The target is a YjbQ family protein from Spirochaetota.

Target sequence: MTKISINTLKNENIIDITDKVNEEIAKNKMTEGEIFLYLPHTTCALVVTEKTDSAYKYDFLKASKEMVKNYAFKHVGGNGEAHFKAAVFGTSRNLIVSNGKLLLGEWQGIFLVEFDGPRNREIMIKFRA

Starting nanobody, numbered sequentially along the chain: EVQLLESGGGLVQPGGSLRLSCAASGRTSSIEDMAWFRQAPGKERELVSEIFVAGLTRYADSVKGRFTISRDNSKNTLYLQMNSLKPEDTAVYYCNAEANIRGSDEYYWGQGTLVTVSS

Folding the sequences together gives this model.
Amino acid sequence: MTKISINTLKNENIIDITDKVNEEIAKNKMTEGEIFLYLPHTTCALVVTEKTDSAYKYDFLKASKEMVKNYAFKHVGGNGEAHFKAAVFGTSRNLIVSNGKLLLGEWQGIFLVEFDGPRNREIMIKFRA
Amino acid sequence: EVQLLESGGGLVQPGGSLRLSCAASGRTSSIEDMAWFRQAPGKERELVSEIFVAGLTRYADSVKGRFTISRDNSKNTLYLQMNSLKPEDTAVYYCNAEANIRGSDEYYWGQGTLVTVSS
Repeated sequence: MTKISINTLKNENIIDITDKVNEEIAKNKMTEGEIFLYLPHTTCALVVTEKTDSAYKYDFLKASKEMVKNYAFKHVGGNGEAHFKAAVFGTSRNLIVSNGKLLLGEWQGIFLVEFDGPRNREIMIKFRA
Repeated sequence: EVQLLESGGGLVQPGGSLRLSCAASGRTSSIEDMAWFRQAPGKERELVSEIFVAGLTRYADSVKGRFTISRDNSKNTLYLQMNSLKPEDTAVYYCNAEANIRGSDEYYWGQGTLVTVSS
């Protein structure tokens, strides 16, 4: 099991980590199999989504904010919306490795979504041949 | 790689204006987002404004209506027009670029330019 560390810089951001994950696959020398990605965090998420239009990053973040704008969260820490969004989008992914890299469609990337930054975020990776 | 160099900082009276510039060089075609951050003495660095490659912008609430971010892609230069400056705007202002190099996002920083707002 290995990990990727990312220092997020903004309160909210969506960060393409596709190549970072493929680098870990190459270091592990896996050619076929699956990987499990896991965030041991409650305020960030992993998503597989469209990667070719950087304007979509703006749309994703704005839509996620609109999703919760009409609810007053009671969480004492004041970041209840971030916990909720992370739970909705999910903190883990199982992905297929084929021919030494992630099996992704032409339009897909794997992204870390920050909802309560800036923070140091760790992405745990477990390999299963 | 991407290199960023800020300019345009200085001393200005409350209510005054300044225009910051950030010249980008290197692999500028890989830049997706650019932003201004600032750090006041004893405070953490905070986002001021950002501009996406599509021209869409976001602003911190504290500067909305007073600051305008813009980008000239032909000159690879980011601007921040700061109007109606307040003492609370005193900080080192940093240029930031987010670029997708080799299929992942990476961050690049300038060295900063000091803005002081005082009478």

All structures here are computed, and the effect of each substitution is inferred from how a model rates the predicted interface, with nothing measured.

## Candidate 1: V53S and S104A

The binder's V53, in CDR2, only grazes target S54, while S104 in CDR3 hydrogen-bonds to the backbone of target D19 and K20. Replacing them with serine and alanine is predicted to be harmful, and no reliable binding mode emerges. Alanine lacks the hydroxyl for those bonds, but the loss cannot be assigned to either substitution alone.

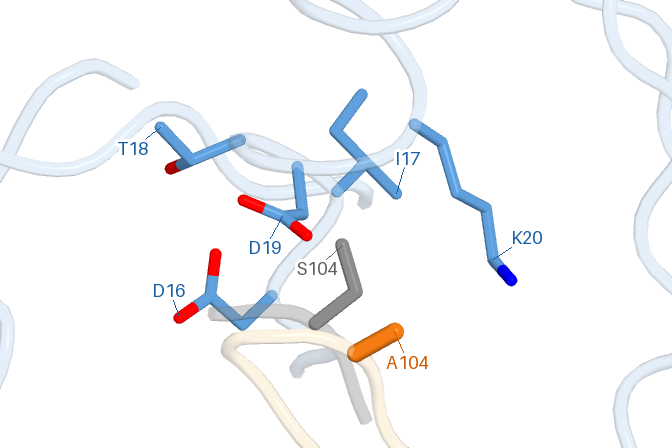
S104A near target D16, T18, D19 and K20, with the old side chain gray, the new one orange and target residues blue. Dashes in these pictures mark polar contacts in a single prediction; the text counts only contacts that most of the models share.

## Candidate 2: F52Y and V53L

Two CDR2 neighbors grow larger: F52, which rests against target Y58, and V53, at the edge of target S54. The modelled interface deteriorates. The binder's placement is too uncertain for contacts to explain why.

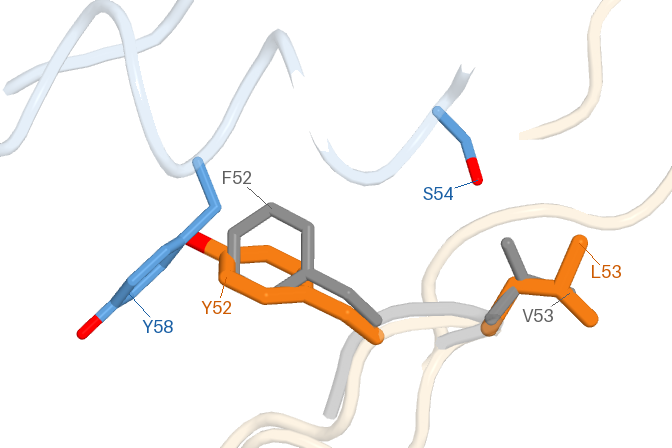
F52Y and V53L beside target S54 and Y58.

## Candidate 3: D105G

D105 in CDR3 pairs backbone to backbone with target D16, on a strand. Its side chain packs there, hydrogen-bonds to the D16 backbone and forms a salt bridge with target K57. Glycine is predicted to be very harmful, leaving no dependable pose. Removing the side chain probably costs both an anchor and the rigidity needed for backbone pairing.

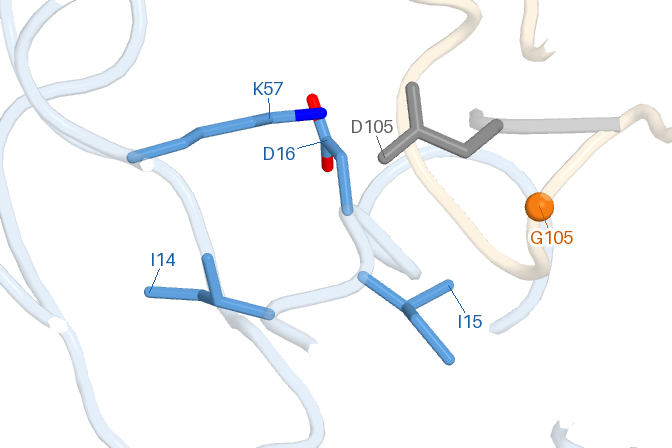
D105G laid onto the parent's pose, with target I14, I15, D16 and K57.

## Candidate 4: D105E

Glutamate keeps the charge of the binder's D105 but extends the side chain that meets target D16 and K57 by one carbon. The modelled interface deteriorates sharply, and the binder has no settled position. Charge is evidently insufficient; the site may need a short side chain whose polar group stays near the strand.

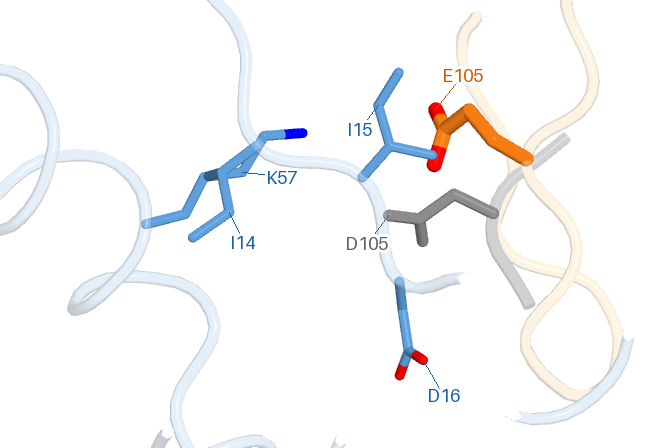
D105E with target I14, I15, D16 and K57.

## Candidate 5: L56D and R58K

In CDR2, L56 and R58 both lie against target Y58. Changing them together is predicted to be harmless but brings no gain, so the starting design remains the parent sequence. D56 packs on the tyrosine and hydrogen-bonds to it, while K58 makes no lasting contact. Elsewhere, binder E98 loses its salt bridge to target K57, so gains and losses may cancel.

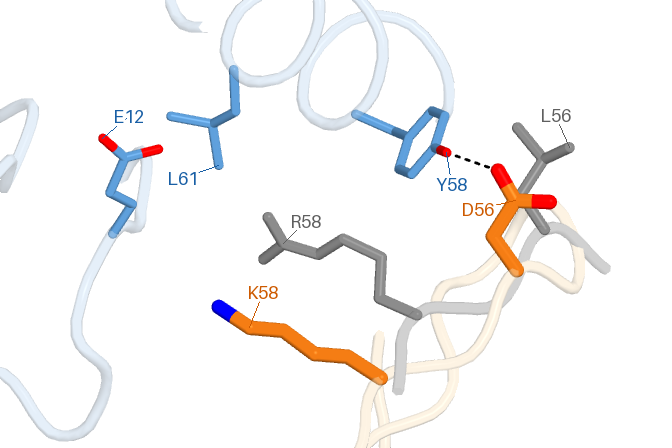
L56D and R58K near target E12, Y58 and L61.

## Candidate 6: D33Y and Y107M

D33 in CDR1 brushes target K10, and Y107 in CDR3 packs on target L9 and hydrogen-bonds to N13. The pair of substitutions is predicted to be strongly harmful, and the model cannot place the binder with confidence. A bulky ring replacing an acid near the target's lysines is one possible cause, though the two changes are not separated.

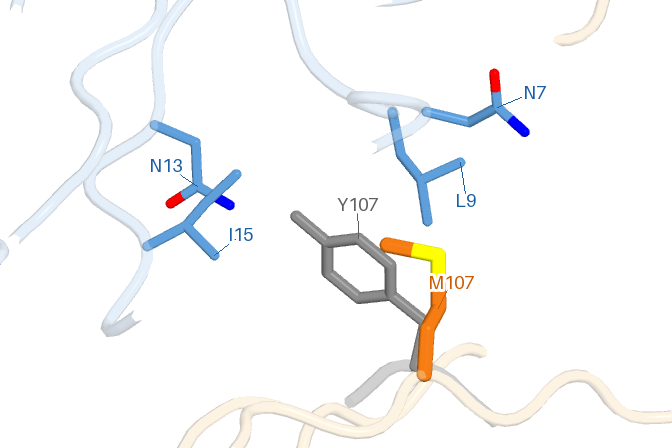
Y107M laid onto the parent's pose, with target N7, L9, N13 and I15.

## Candidate 7: G103S

G103 in CDR3 makes a backbone hydrogen bond with target D19, near the start of a helix. With serine here, the modelled interface improves greatly, and this becomes the parent sequence. S103 keeps that bond, adds a backbone bond with target T18 and packs against it. Binder S104 also shifts from the D19 and K20 backbone to the K20 side chain. A small side chain probably steadies the loop while still fitting close to the helix.

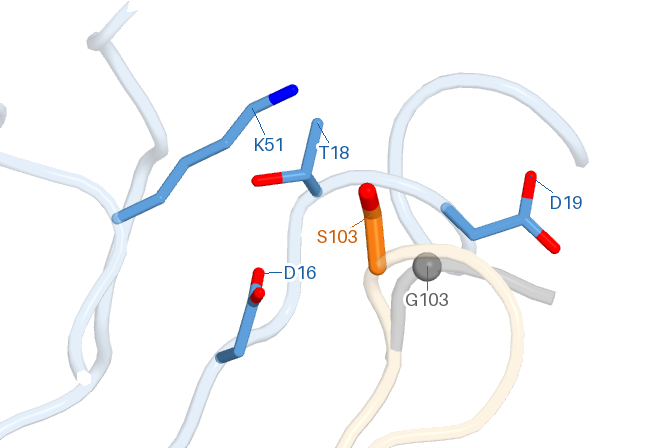
G103S with target D16, T18, D19 and K51.

## Candidate 8: F52Y

This time the binder's F52, which lies on target Y58, gains a hydroxyl without any accompanying substitution. The change is predicted to be harmless and is not kept. Y52 packs as before, and the hydroxyl finds no partner. This casts suspicion on V53L in candidate 2, although the parent sequence was different then.

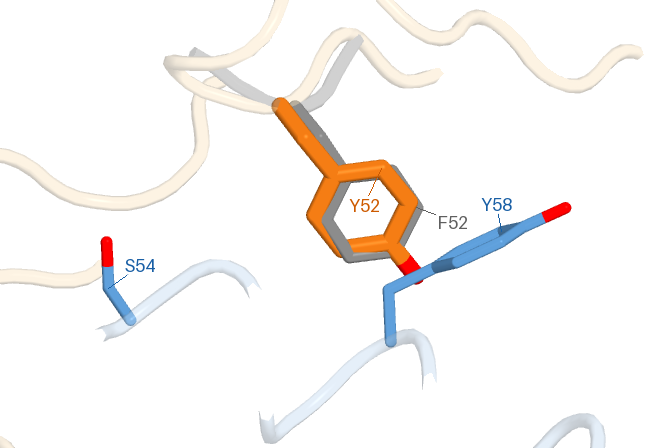
F52Y beside target S54 and Y58.

## Candidate 9: S104A and E106Y

Both CDR3 residues engage target K20, S104 through a hydrogen bond and E106 through a salt bridge. The modelled interface holds about level, and the parent sequence stands. A104 and Y106 only skim the target, while binder D33 moves from target K10 to S54 and K57. The two bonds to K20 appear dispensable, perhaps because a lysine at the rim is readily satisfied by water.

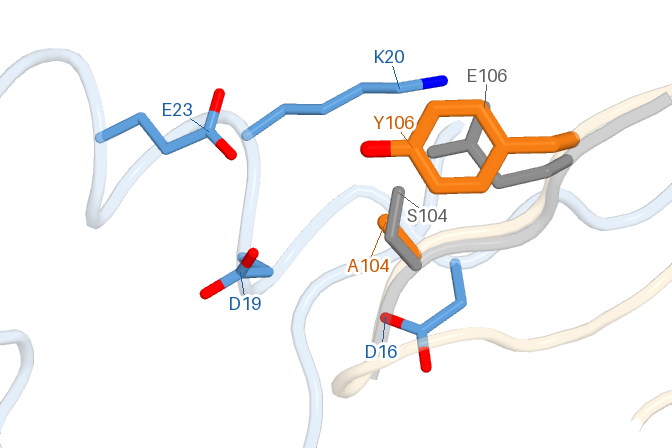
S104A and E106Y near target D16, D19, K20 and E23.

## Candidate 10: F52I

Isoleucine replaces the ring of binder F52 that contacts target Y58. This is predicted to be harmless, with no advantage to carry forward. I52 still packs on the tyrosine, suggesting that hydrophobic surface is enough and aromatic stacking is optional.

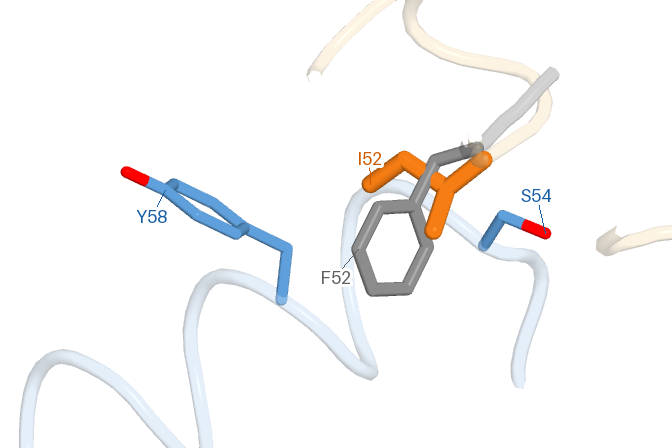
F52I beside target S54 and Y58.

## Candidate 11: L56I and D105T

Binder L56 packs on target Y58. In the current parent sequence, D105 packs on target I15 and D16, hydrogen-bonds with D16 and K20, and pairs with the charge of K57. The modelled interface improves, and both substitutions are carried forward.

I56 keeps the Y58 contact. T105 retains the hydrogen bonds and the I15 packing but gives up the salt bridge, and binder D33 turns from target K10 to K57. Threonine is short, polar and suited to strand geometry, which could explain why it is accepted where glycine and glutamate were not. It also removes a negative charge beside target D16. Still, the gain belongs to the pair.

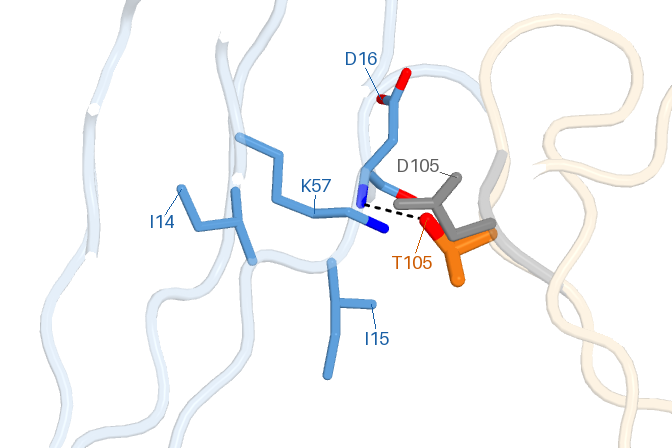
D105T with target I14, I15, D16 and K57.

## Candidate 12: V53S and Y107D

Binder V53 now packs on target S54, and Y107 contacts target L9 and N13. Together, serine and aspartate are predicted to be harmless, and neither is adopted. S53 makes only a light contact, while D107 stays against L9 but loses the N13 hydrogen bond. New packing by framework F37 on target L9 and K10 may compensate. The tyrosine's apparent dispensability points tentatively to D33Y as the problem in candidate 6.

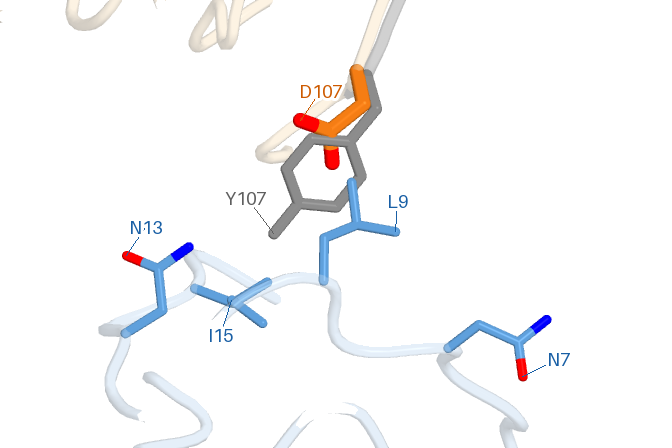
Y107D with target N7, L9, N13 and I15.

## Candidate 13: V53S

Here the binder's V53, against target S54, changes alone. The modelled interface is essentially unchanged, so valine stays. S53 hydrogen-bonds to S54 through both backbone and side chain, but these bonds may merely replace ones to water.

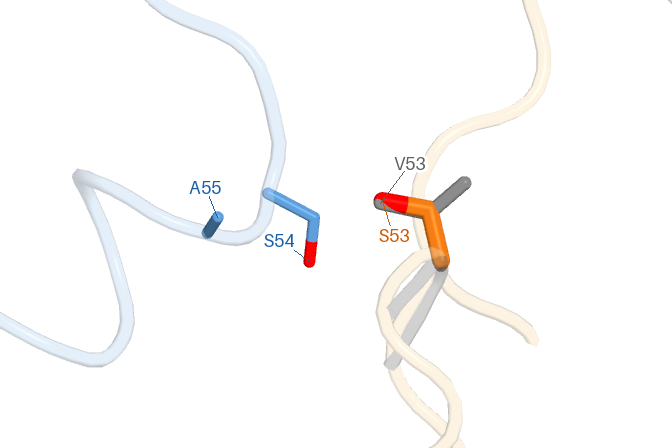
V53S beside target S54 and A55.

## Candidate 14: R58D

The binder's R58 in CDR2 now has only a faint contact with target Y58. Reversing its charge is predicted to be harmless, and the parent sequence is retained. D58 has no persistent partner, consistent with a position at the margin of the interface.

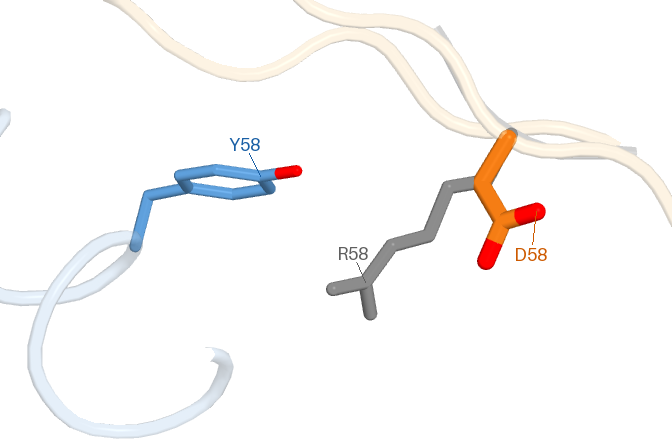
R58D near target Y58.

## Candidate 15: I56L and S103F

Binder I56, on target Y58, returns to leucine, while S103, held against target T18 and D19, becomes phenylalanine. The modelled interface deteriorates severely. L56 still packs on Y58. F103 keeps the D19 backbone bond but loses both T18 contacts and leans on target K51. Since leucine was accommodated earlier, the likelier cause is a ring too large to sit beside T18.

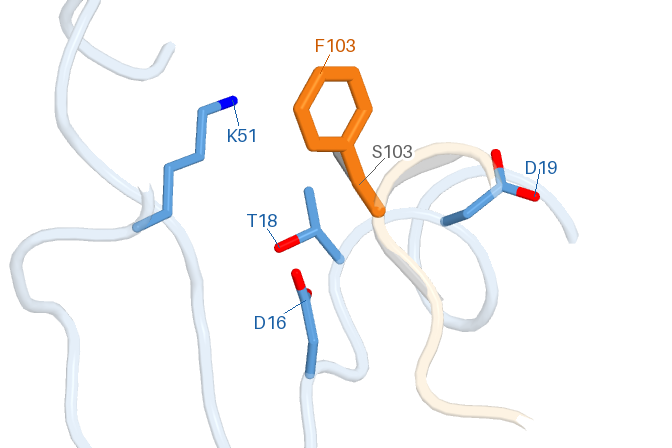
S103F with target D16, T18, D19 and K51.

## Candidate 16: E50W

E50 in CDR2 packs against target K10, a loop residue, and forms a salt bridge with it. Tryptophan is predicted to be harmful. W50 preserves the packing but cannot pair with the charge. Although binder D33 gains a salt bridge to K10, this apparently does not make up for the missing glutamate or the added bulk.

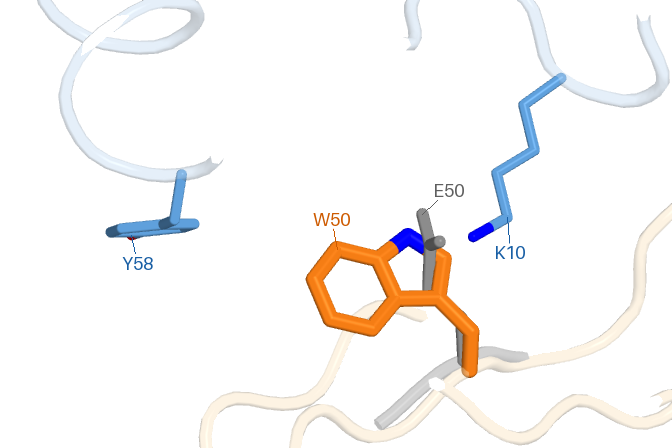
E50W with target K10 and Y58.

## Candidate 17: E98T

E98 in CDR3 forms salt bridges with target K10 and K57 and hydrogen-bonds to N13. With threonine, the modelled interface deteriorates. T98 only just reaches K10, and binder D33 leaves K57 for K10. Threonine seems to lack both the length and the charge to link the two lysines.

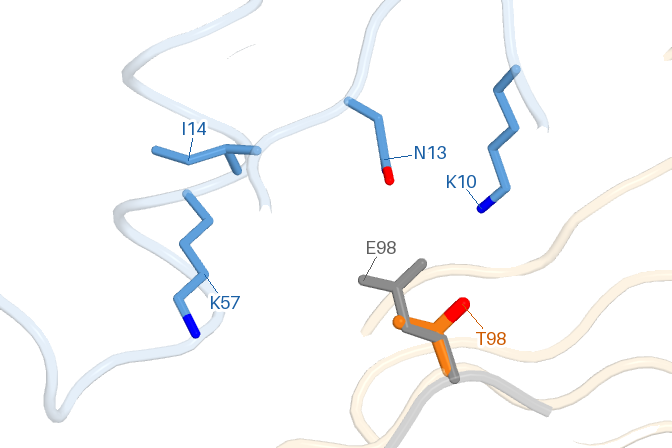
E98T with target K10, N13, I14 and K57.

## The resulting design

The best design is candidate 11, carrying L56I, G103S and D105T. Its modelled interface is confidently placed and greatly improved over the start.

Final sequence: EVQLLESGGGLVQPGGSLRLSCAASGRTSSIEDMAWFRQAPGKERELVSEIFVAGITRYADSVKGRFTISRDNSKNTLYLQMNSLKPEDTAVYYCNAEANIRSSTEYYWGQGTLVTVSS

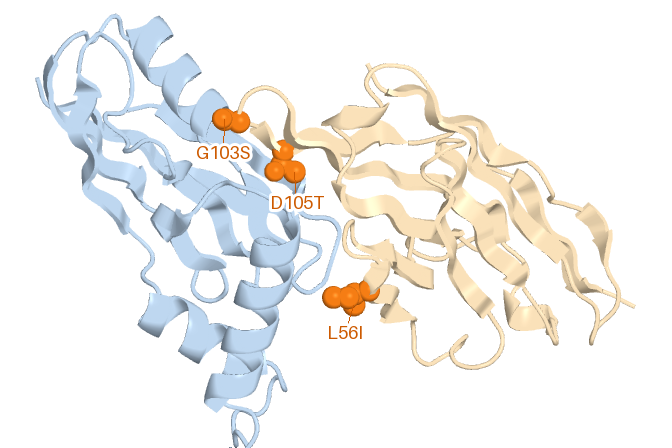
The final complex, with the target pale blue, the binder pale orange and side chains that differ from the start as orange spheres.

## What the target wants

The predictions favor a CDR3 whose backbone pairs with target D16, T18 and D19. Binder position 103 does best with serine, small enough to lie against T18, and a bulky ring appears unsuitable. Position 105 favors a short polar side chain, threonine or aspartate; glycine and glutamate should be avoided.

They also favor acids facing target K10 and K57. Glutamates at binder positions 50 and 98 are worth keeping, with E32 and D33 adding salt bridges to K57 in the final model.

Around this core the predictions are permissive. Target Y58 accepts aromatic or aliphatic packing from binder position 52, and target L9 is covered by binder Y107 and W109, the latter untested. Binder positions 53, 58, 104, 106 and 107 each tolerate some change, but adding hydrogen bonds at the edge of the interface brings no clear predicted gain.